# A minibinder for the WH1 domain of human WASL

The binder covers a surface of the WH1 domain of human actin nucleation-promoting factor WASL that consists mostly of β-strands, with adjoining loops and a short stretch of helix. Aromatic and aliphatic side chains lie there among polar and charged ones.

Target sequence: LGKKCVTMSSAVVQLYAADRNCMWSKKCSGVACLVKDNPQRSYFLRIFDIKDGKLLWEQELYNNFVYNSPRGYFHTFAGDTCQVALNFANEEEAKKFRKAVTDLLGRR

Starting design, 85 residues: MSEEEDELVALEAVLRYLRARKEGKVKGLIDHEEEAKKWAKDMKKKNGKKPGPYKIKKSKNKKKLVDELFKDMEEMAKRVLKKLQ

Backbone model:
């Protein structure tokens, strides 16, 4: 804590991305974290590998970022290159994660 | 150092999930076809000309998806416990 990056919320997820045929394709699974990145002075969604803790995927919360929750356990947003979805293993943690993200977006 | 902190955050999340599953509180995994249908309907309303509705590849077995995730979590816990020995 008090480190260069601060994790504000985390939950176990599967990451999906829309492919060229407009279908969800699983890209990875891991722990999604809402991270305050102090060196970059920005916030990120980062997914870390369950097996070794290495970074698998990240998304900066750019201006005008919109976090959609069509289901309590399935959230979508526009990623850097395509639509992305987080499928949460635990719906209660998905709700907490969504709240953390939307609270942050509302304060900017 | 940053890698160790990330691993501990990941482990904590995995342990919370495993505890919740043991207590019968896990509700997270779903049939992605339904989400794809809803998303495709929303895209049609917005654009009309985008490529056809998104389809999620049908999962042959929802239990398989849950088992795969659970196995990954157990392997993570074993690895971290080895590092602490």
């Amino acid at each position: 804590l008090g480190k260069k990056c601060v994790t504000m919320s985390s939950a176990v997820v599967q990451l999906y991305a829309a492919d060229r045929n407009c279908m969800w394709s699983k890209k990875c699974s891991g722990v999604a974290c809402l991270v305050k990145d102090n060196p970059q002075r920005s916030y990120f969604l980062r997914i870390f590998d369950i097996k070794d803790g290495k970074l698998l995927w990240e998304q900066e919360l750019y201006n005008n970022f919109v976090y959609n929750s069509p289901r309590g356990y399935f959230h979508t947003f526009a990623g850097d290159t395509c639509q992305v979805a987080l499928n949460f293993a635990n719906e209660e943690e998905a709700k907490k994660f969504r709240k953390a993200v939307t609270d942050l977006l509302g304060r900017r | 150092m940053s890698e160790e902190e990330d691993e501990l955050v990941a482990l904590e999340a995995v342990l919370r999930y495993l505890r919740a599953r043991k207590e019968g509180k896990v509700k997270g995994l779903i049939d992605h076809e339904e989400e794809a249908k809803k998303w495709a309907k929303d895209m049609k309303k917005k654009n009309g000309k985008k490529p056809g509705p998104y389809k999620i590849k049908k999962s042959k077995n929802k239990k398989k998806l849950v088992d795969e995730l659970f196995k990954d979590m157990e392997e993570m816990a074993k690895r971290v416990l080895k590092k602490l020995q």

Every statement about binding comes from a prediction, with structures and outcomes alike computed rather than measured. Each variant is made from the incumbent, the best design so far, and ranked against it.

## G28V

G28V appears inconsequential for predicted binding. Valine adds a branched side chain to the binder's helix 2, but neither version can be placed reliably on the target, so there are no contacts to interpret. The starting design remains the incumbent.

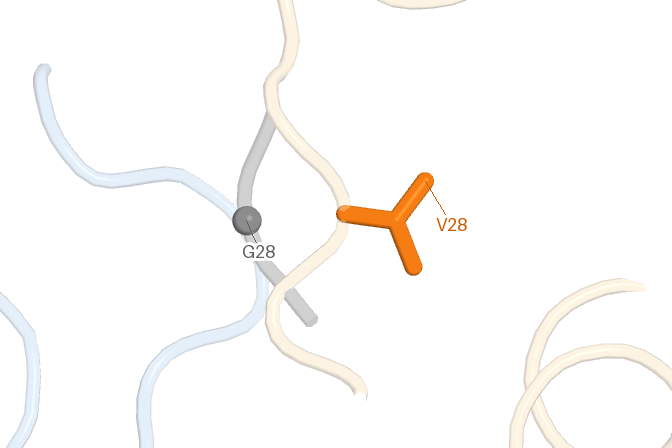
G28V, with the old binder overlaid on the new pose, old in gray and new in orange; target residues, otherwise blue, are too distant to appear. Dashes in these pictures mark polar contacts in a single prediction; only those that persist from model to model count as bonds in the text.

## H32V

For this binder, H32V is predicted to help binding. The complex now has a well-defined arrangement, with Val32 of helix 2 resting against the target's Tyr16, Phe74 and Asn87. A compact hydrophobic side chain probably suits this largely aromatic patch better than polar histidine does. H32V is carried forward.

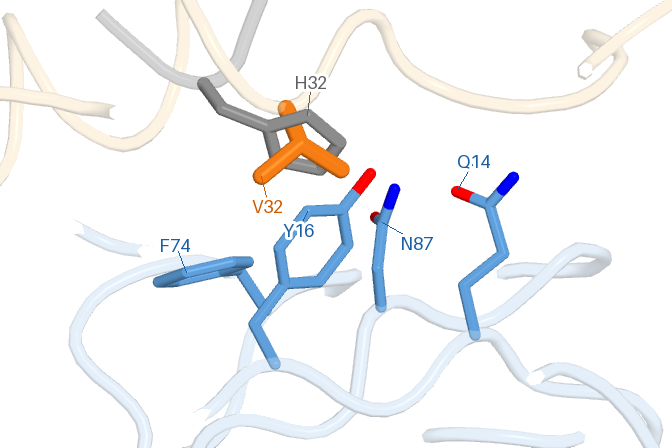
H32V beside target Gln14, Tyr16, Phe74 and Asn87.

## A10I

If A10I is introduced, binding is expected to improve. In the binder's helix 1, Ala10 touches target Val31, whereas Ile10 reaches target Phe48, which loses its contact with binder Asp6. The larger side chain may bury more nonpolar surface. Binder Arg16 also meets target Glu93, and the variant becomes the incumbent.

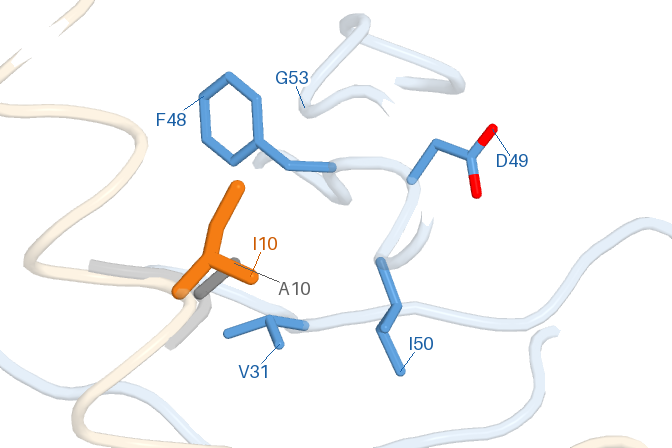
A10I among target Val31, Phe48, Asp49, Ile50 and Gly53.

## W39I

W39I appears slightly detrimental to modelled binding. In helix 2, isoleucine keeps tryptophan's contact with target Pro70 and adds target Phe74. However, binder Lys38 comes near the likewise positive target Arg71, and binder Val32 and Met73 lose target Asn87 and Ile50, respectively. These costs may just outweigh the new packing. The binder keeps Trp39.

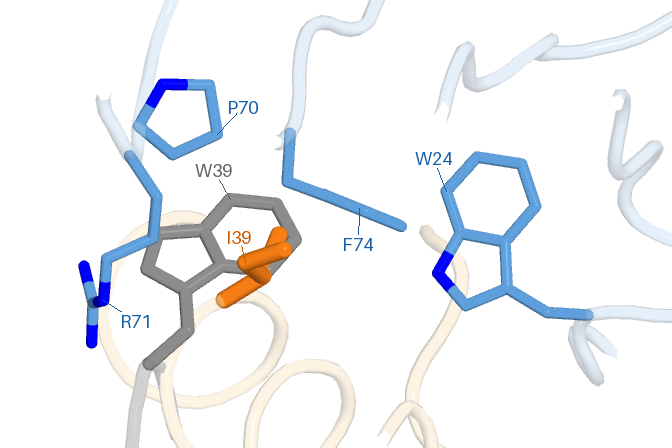
W39I with target Trp24, Pro70, Arg71 and Phe74.

## D6L, V32I and M76F

For this binder, D6L, V32I and M76F together help predicted binding. In helix 1, Asp6 has no stable partner, while Leu6 lies against target Phe48 and Gly53. Binder Ile32 keeps target Phe74 and exchanges Asn87 for Tyr16. In helix 3, Phe76 covers target Ile50 as methionine does, and binder Ile10 moves from target Phe48 to that same isoleucine.

Replacing a charge with leucine beside an aromatic ring is a plausible source of the gain, but no substitution is tested alone. All three are kept.

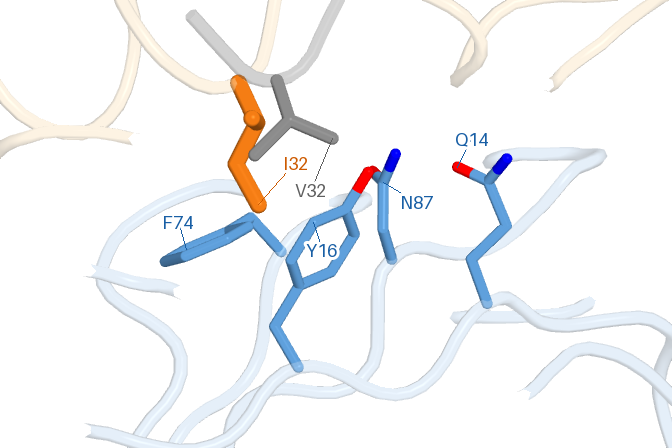
V32I beside target Gln14, Tyr16, Phe74 and Asn87.

## I10W, Y17V and K55W

If I10W, Y17V and K55W are introduced, the predicted verdict is severe impairment. In the incumbent, binder Ile10 and Tyr17 of helix 1 touch target Ile50 and Ala89, respectively. The binder's loop residue Lys55 lies against target Met23 and shares a backbone hydrogen bond with target Trp24. The variant no longer has a reliable placement at all. A bulky tryptophan may fail to fit, though the responsible substitution cannot be identified. None is kept.

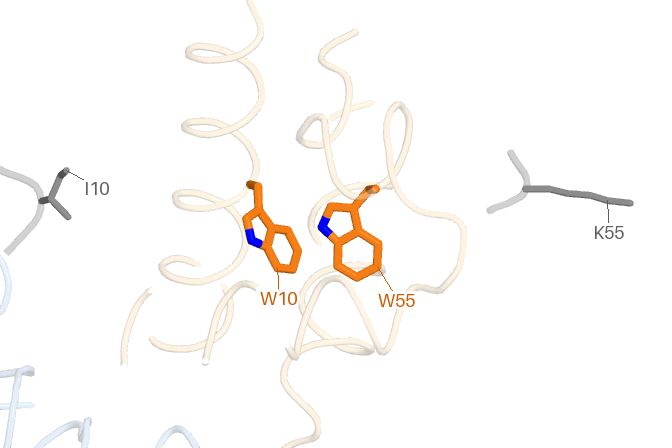
I10W and K55W, with the old binder overlaid on the new pose and no target residue near enough to draw.

## Y17L, K57E and F76W

Y17L, K57E and F76W together appear inconsequential for computed binding. Binder Leu17 adds target Val12 to the Ala89 contact, and binder Trp76 spans target Lys51 as well as Ile50. In the binder's loop, Glu57 loses the backbone hydrogen bond that Lys57 makes with target Trp24. The salt bridge from binder Asp42 to target Arg71 also disappears. Gains and losses may cancel, and the incumbent stands.

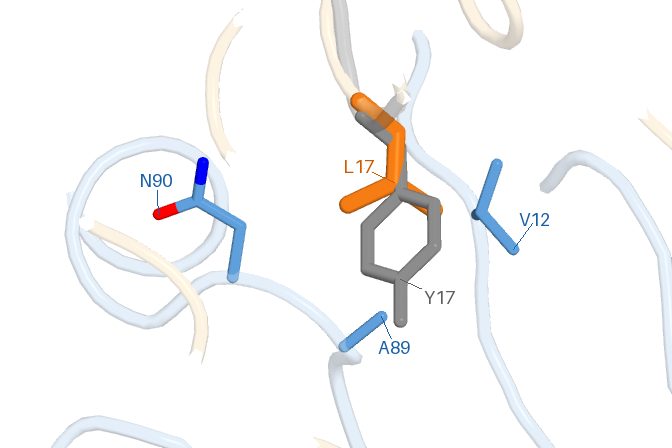
Y17L near target Val12, Ala89 and Asn90.

## E35D

For this binder, E35D is expected to help binding. Both acids form a salt bridge from helix 2 to target Arg71, but aspartate hydrogen-bonds to target Tyr73, which glutamate only rests against. The shorter side chain may position its carboxylate better for both partners. Elsewhere, binder Glu33 gains a salt bridge with target Lys26. E35D is carried forward.

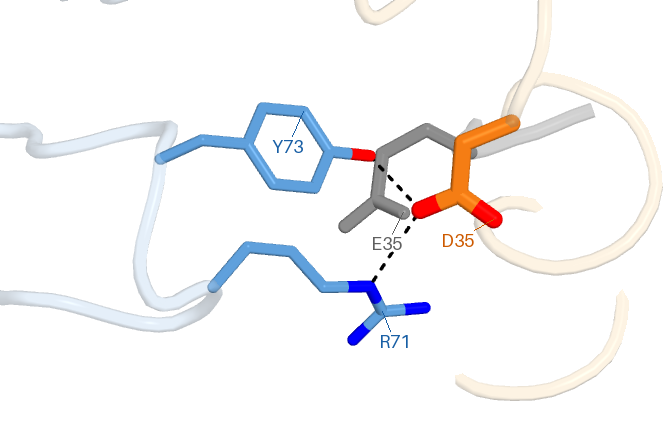
E35D with target Arg71 and Tyr73, the old binder overlaid on the new pose.

## I56N

With I56N, the prediction is a large loss of binding. The binder's loop residue Ile56 sits against target Trp24, whereas asparagine only grazes target Met23. The binder shifts, and its Ile32 and Asp35 lose their respective links to target Phe74 and Arg71. This suggests that hydrophobic packing at position 56 helps hold helix 2 in place as well. Ile56 stays.

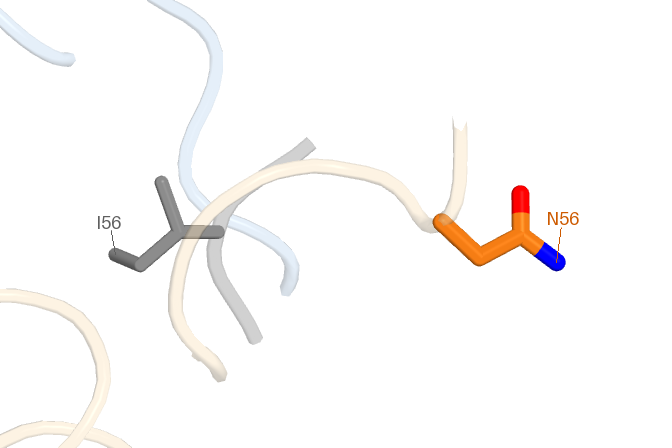
I56N, with the old binder overlaid on the new pose and no target residue within drawing range.

## Y17A, W39I and K50I

Y17A, W39I and K50I together appear beneficial to predicted binding. The binder's loop residue Lys50 has no lasting contact, but isoleucine there lies against target Asn68 and Pro70. Binder position 17 trades target Ala89 for Val12. Binder Ile39 retains target Arg71 and Phe74 while giving up Trp24 and Pro70, and binder Asp35 loses its salt bridge.

The new loop packing is a plausible contributor, especially as W39I alone ranks slightly worse in an earlier background, but this variant cannot separate the three. All are carried forward.

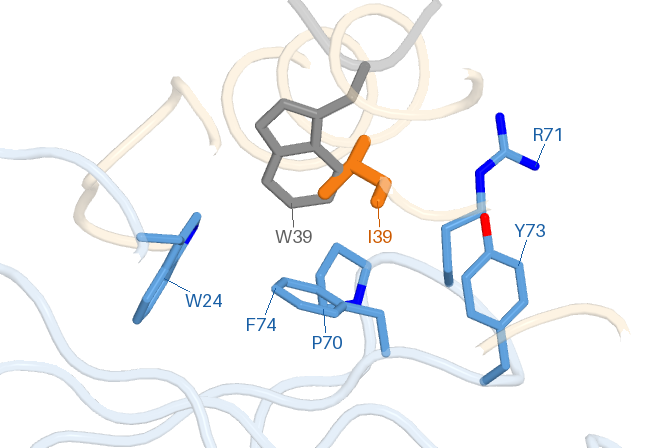
W39I among target Trp24, Pro70, Arg71, Tyr73 and Phe74.

## I56L

For this binder, I56L is modelled as binding-neutral. Leucine preserves the contact with target Trp24 and also reaches target Tyr16. Set beside the asparagine result, this suggests that hydrophobic character matters more here than the exact branching. The incumbent keeps Ile56.

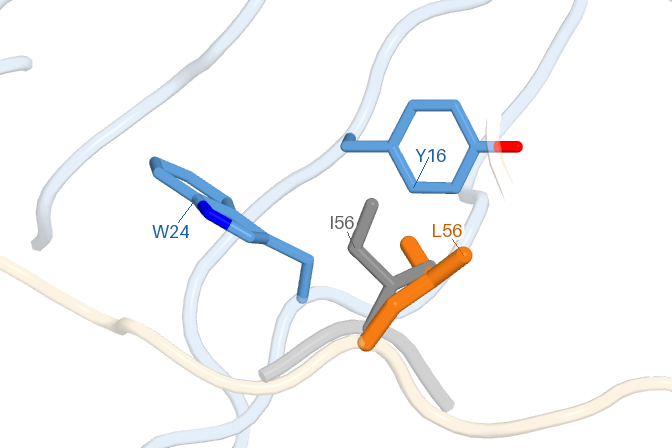
I56L beside target Tyr16 and Trp24.

## V26I, D42E and I50K

If V26I, D42E and I50K are introduced, the computed verdict is impairment. The binder's loop residue Val26 rests on target Ala89, which isoleucine only brushes. In helix 2, Glu42 keeps aspartate's salt bridge to target Arg71 but loses target Pro70. Binder Lys50 gives up the packing against target Asn68 and Pro70. Hydrogen bonds to target Asn87 and Tyr73 also vanish, so several losses could contribute. The incumbent is unchanged.

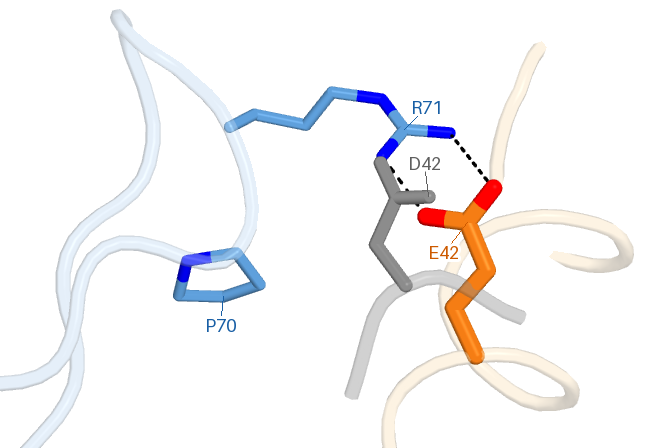
D42E with target Pro70 and Arg71.

## I50K

I50K alone appears detrimental to predicted binding. The binder's loop again lets go of target Asn68 and Pro70, and regained salt bridges from binder Glu33 and Asp35 do not compensate. This isolates position 50: isoleucine is preferred, probably because it offers the proline ring a compact nonpolar partner. The reversal could also be enough to explain the preceding result. Binder Ile50 stays.

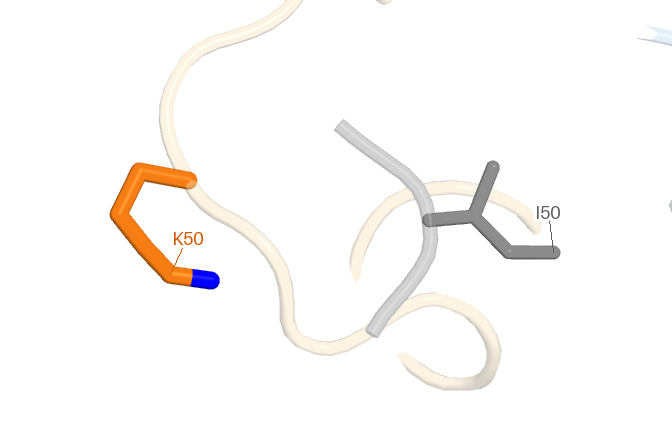
I50K, with the old binder overlaid on the new pose and no target residue close enough to show.

## M1Y

For this binder, M1Y is predicted to hinder binding. The binder's Met1 only skims target Cys5 and Thr7. Tyrosine contacts target Gly2, Cys5, Thr7, Val35 and Phe48, with hydrogen bonds to Gly2 and Thr7. Elsewhere, binder Ile50 loses target Pro70 and binder Pro53 loses target Gln83. Engaging the terminus may come at the loop's expense, though the contacts do not clearly explain the result. Met1 is retained.

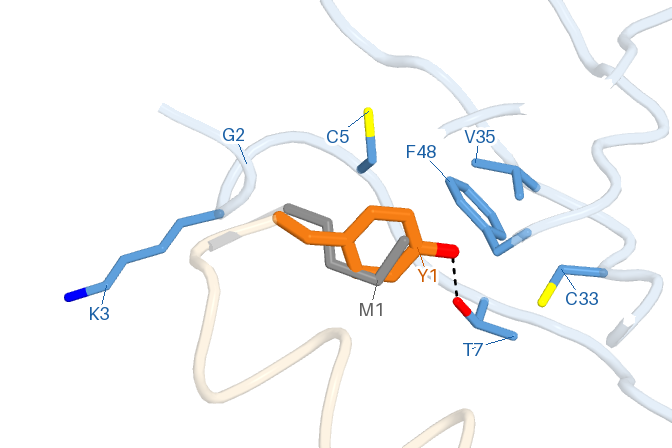
M1Y among target Gly2, Lys3, Cys5, Thr7, Cys33, Val35 and Phe48.

## The resulting design

The best design overall is the Y17A, W39I and K50I variant, whose predicted binding is far better than the start's. In total it carries D6L, A10I, Y17A, H32I, E35D, W39I, K50I and M76F.

Final sequence: MSEEELELVILEAVLRALRARKEGKVKGLIDIEEDAKKIAKDMKKKNGKIPGPYKIKKSKNKKKLVDELFKDMEEFAKRVLKKLQ

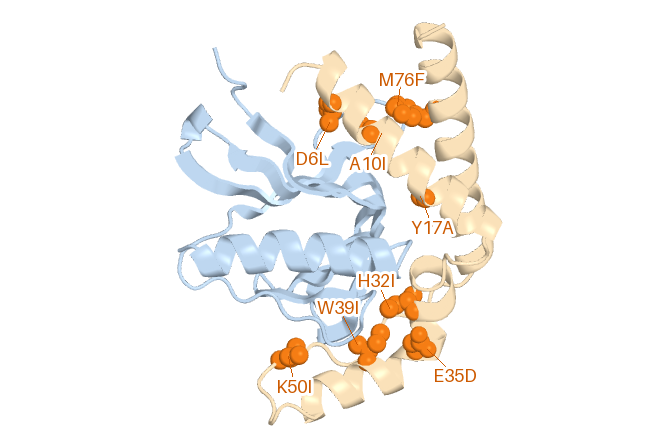
The final complex, with the target pale blue, the binder pale orange and side chains that differ from the start as orange spheres.

## What this target wants from a binder

The predictions favor moderately sized hydrophobic side chains on several patches. Binder Leu6 covers target Phe48, while binder Ile10, Val14, Met73 and Phe76 gather around target Ile50. Binder position 32 suits valine or isoleucine against target Phe74. In the binder's long loop, position 50 favors isoleucine beside target Pro70, and position 56 isoleucine or leucine against target Trp24.

Polar contacts complete the modelled interface. Binder position 35 favors aspartate, hydrogen-bonded to target Tyr73. Binder Arg16, Lys25 and Asp42 pair with target Glu93, Glu92 and Arg71, respectively, and the backbones of binder Pro53, Lys55 and Lys57 hydrogen-bond to target Trp24.

On the binder, the predictions disfavor histidine at 32, lysine at 50, tyrosine at 1 and, most strongly, asparagine at 56 and the combination of I10W, Y17V and K55W. Additional contacts at one position do not ensure a better design, so each gain should be weighed against what the rest of the interface loses.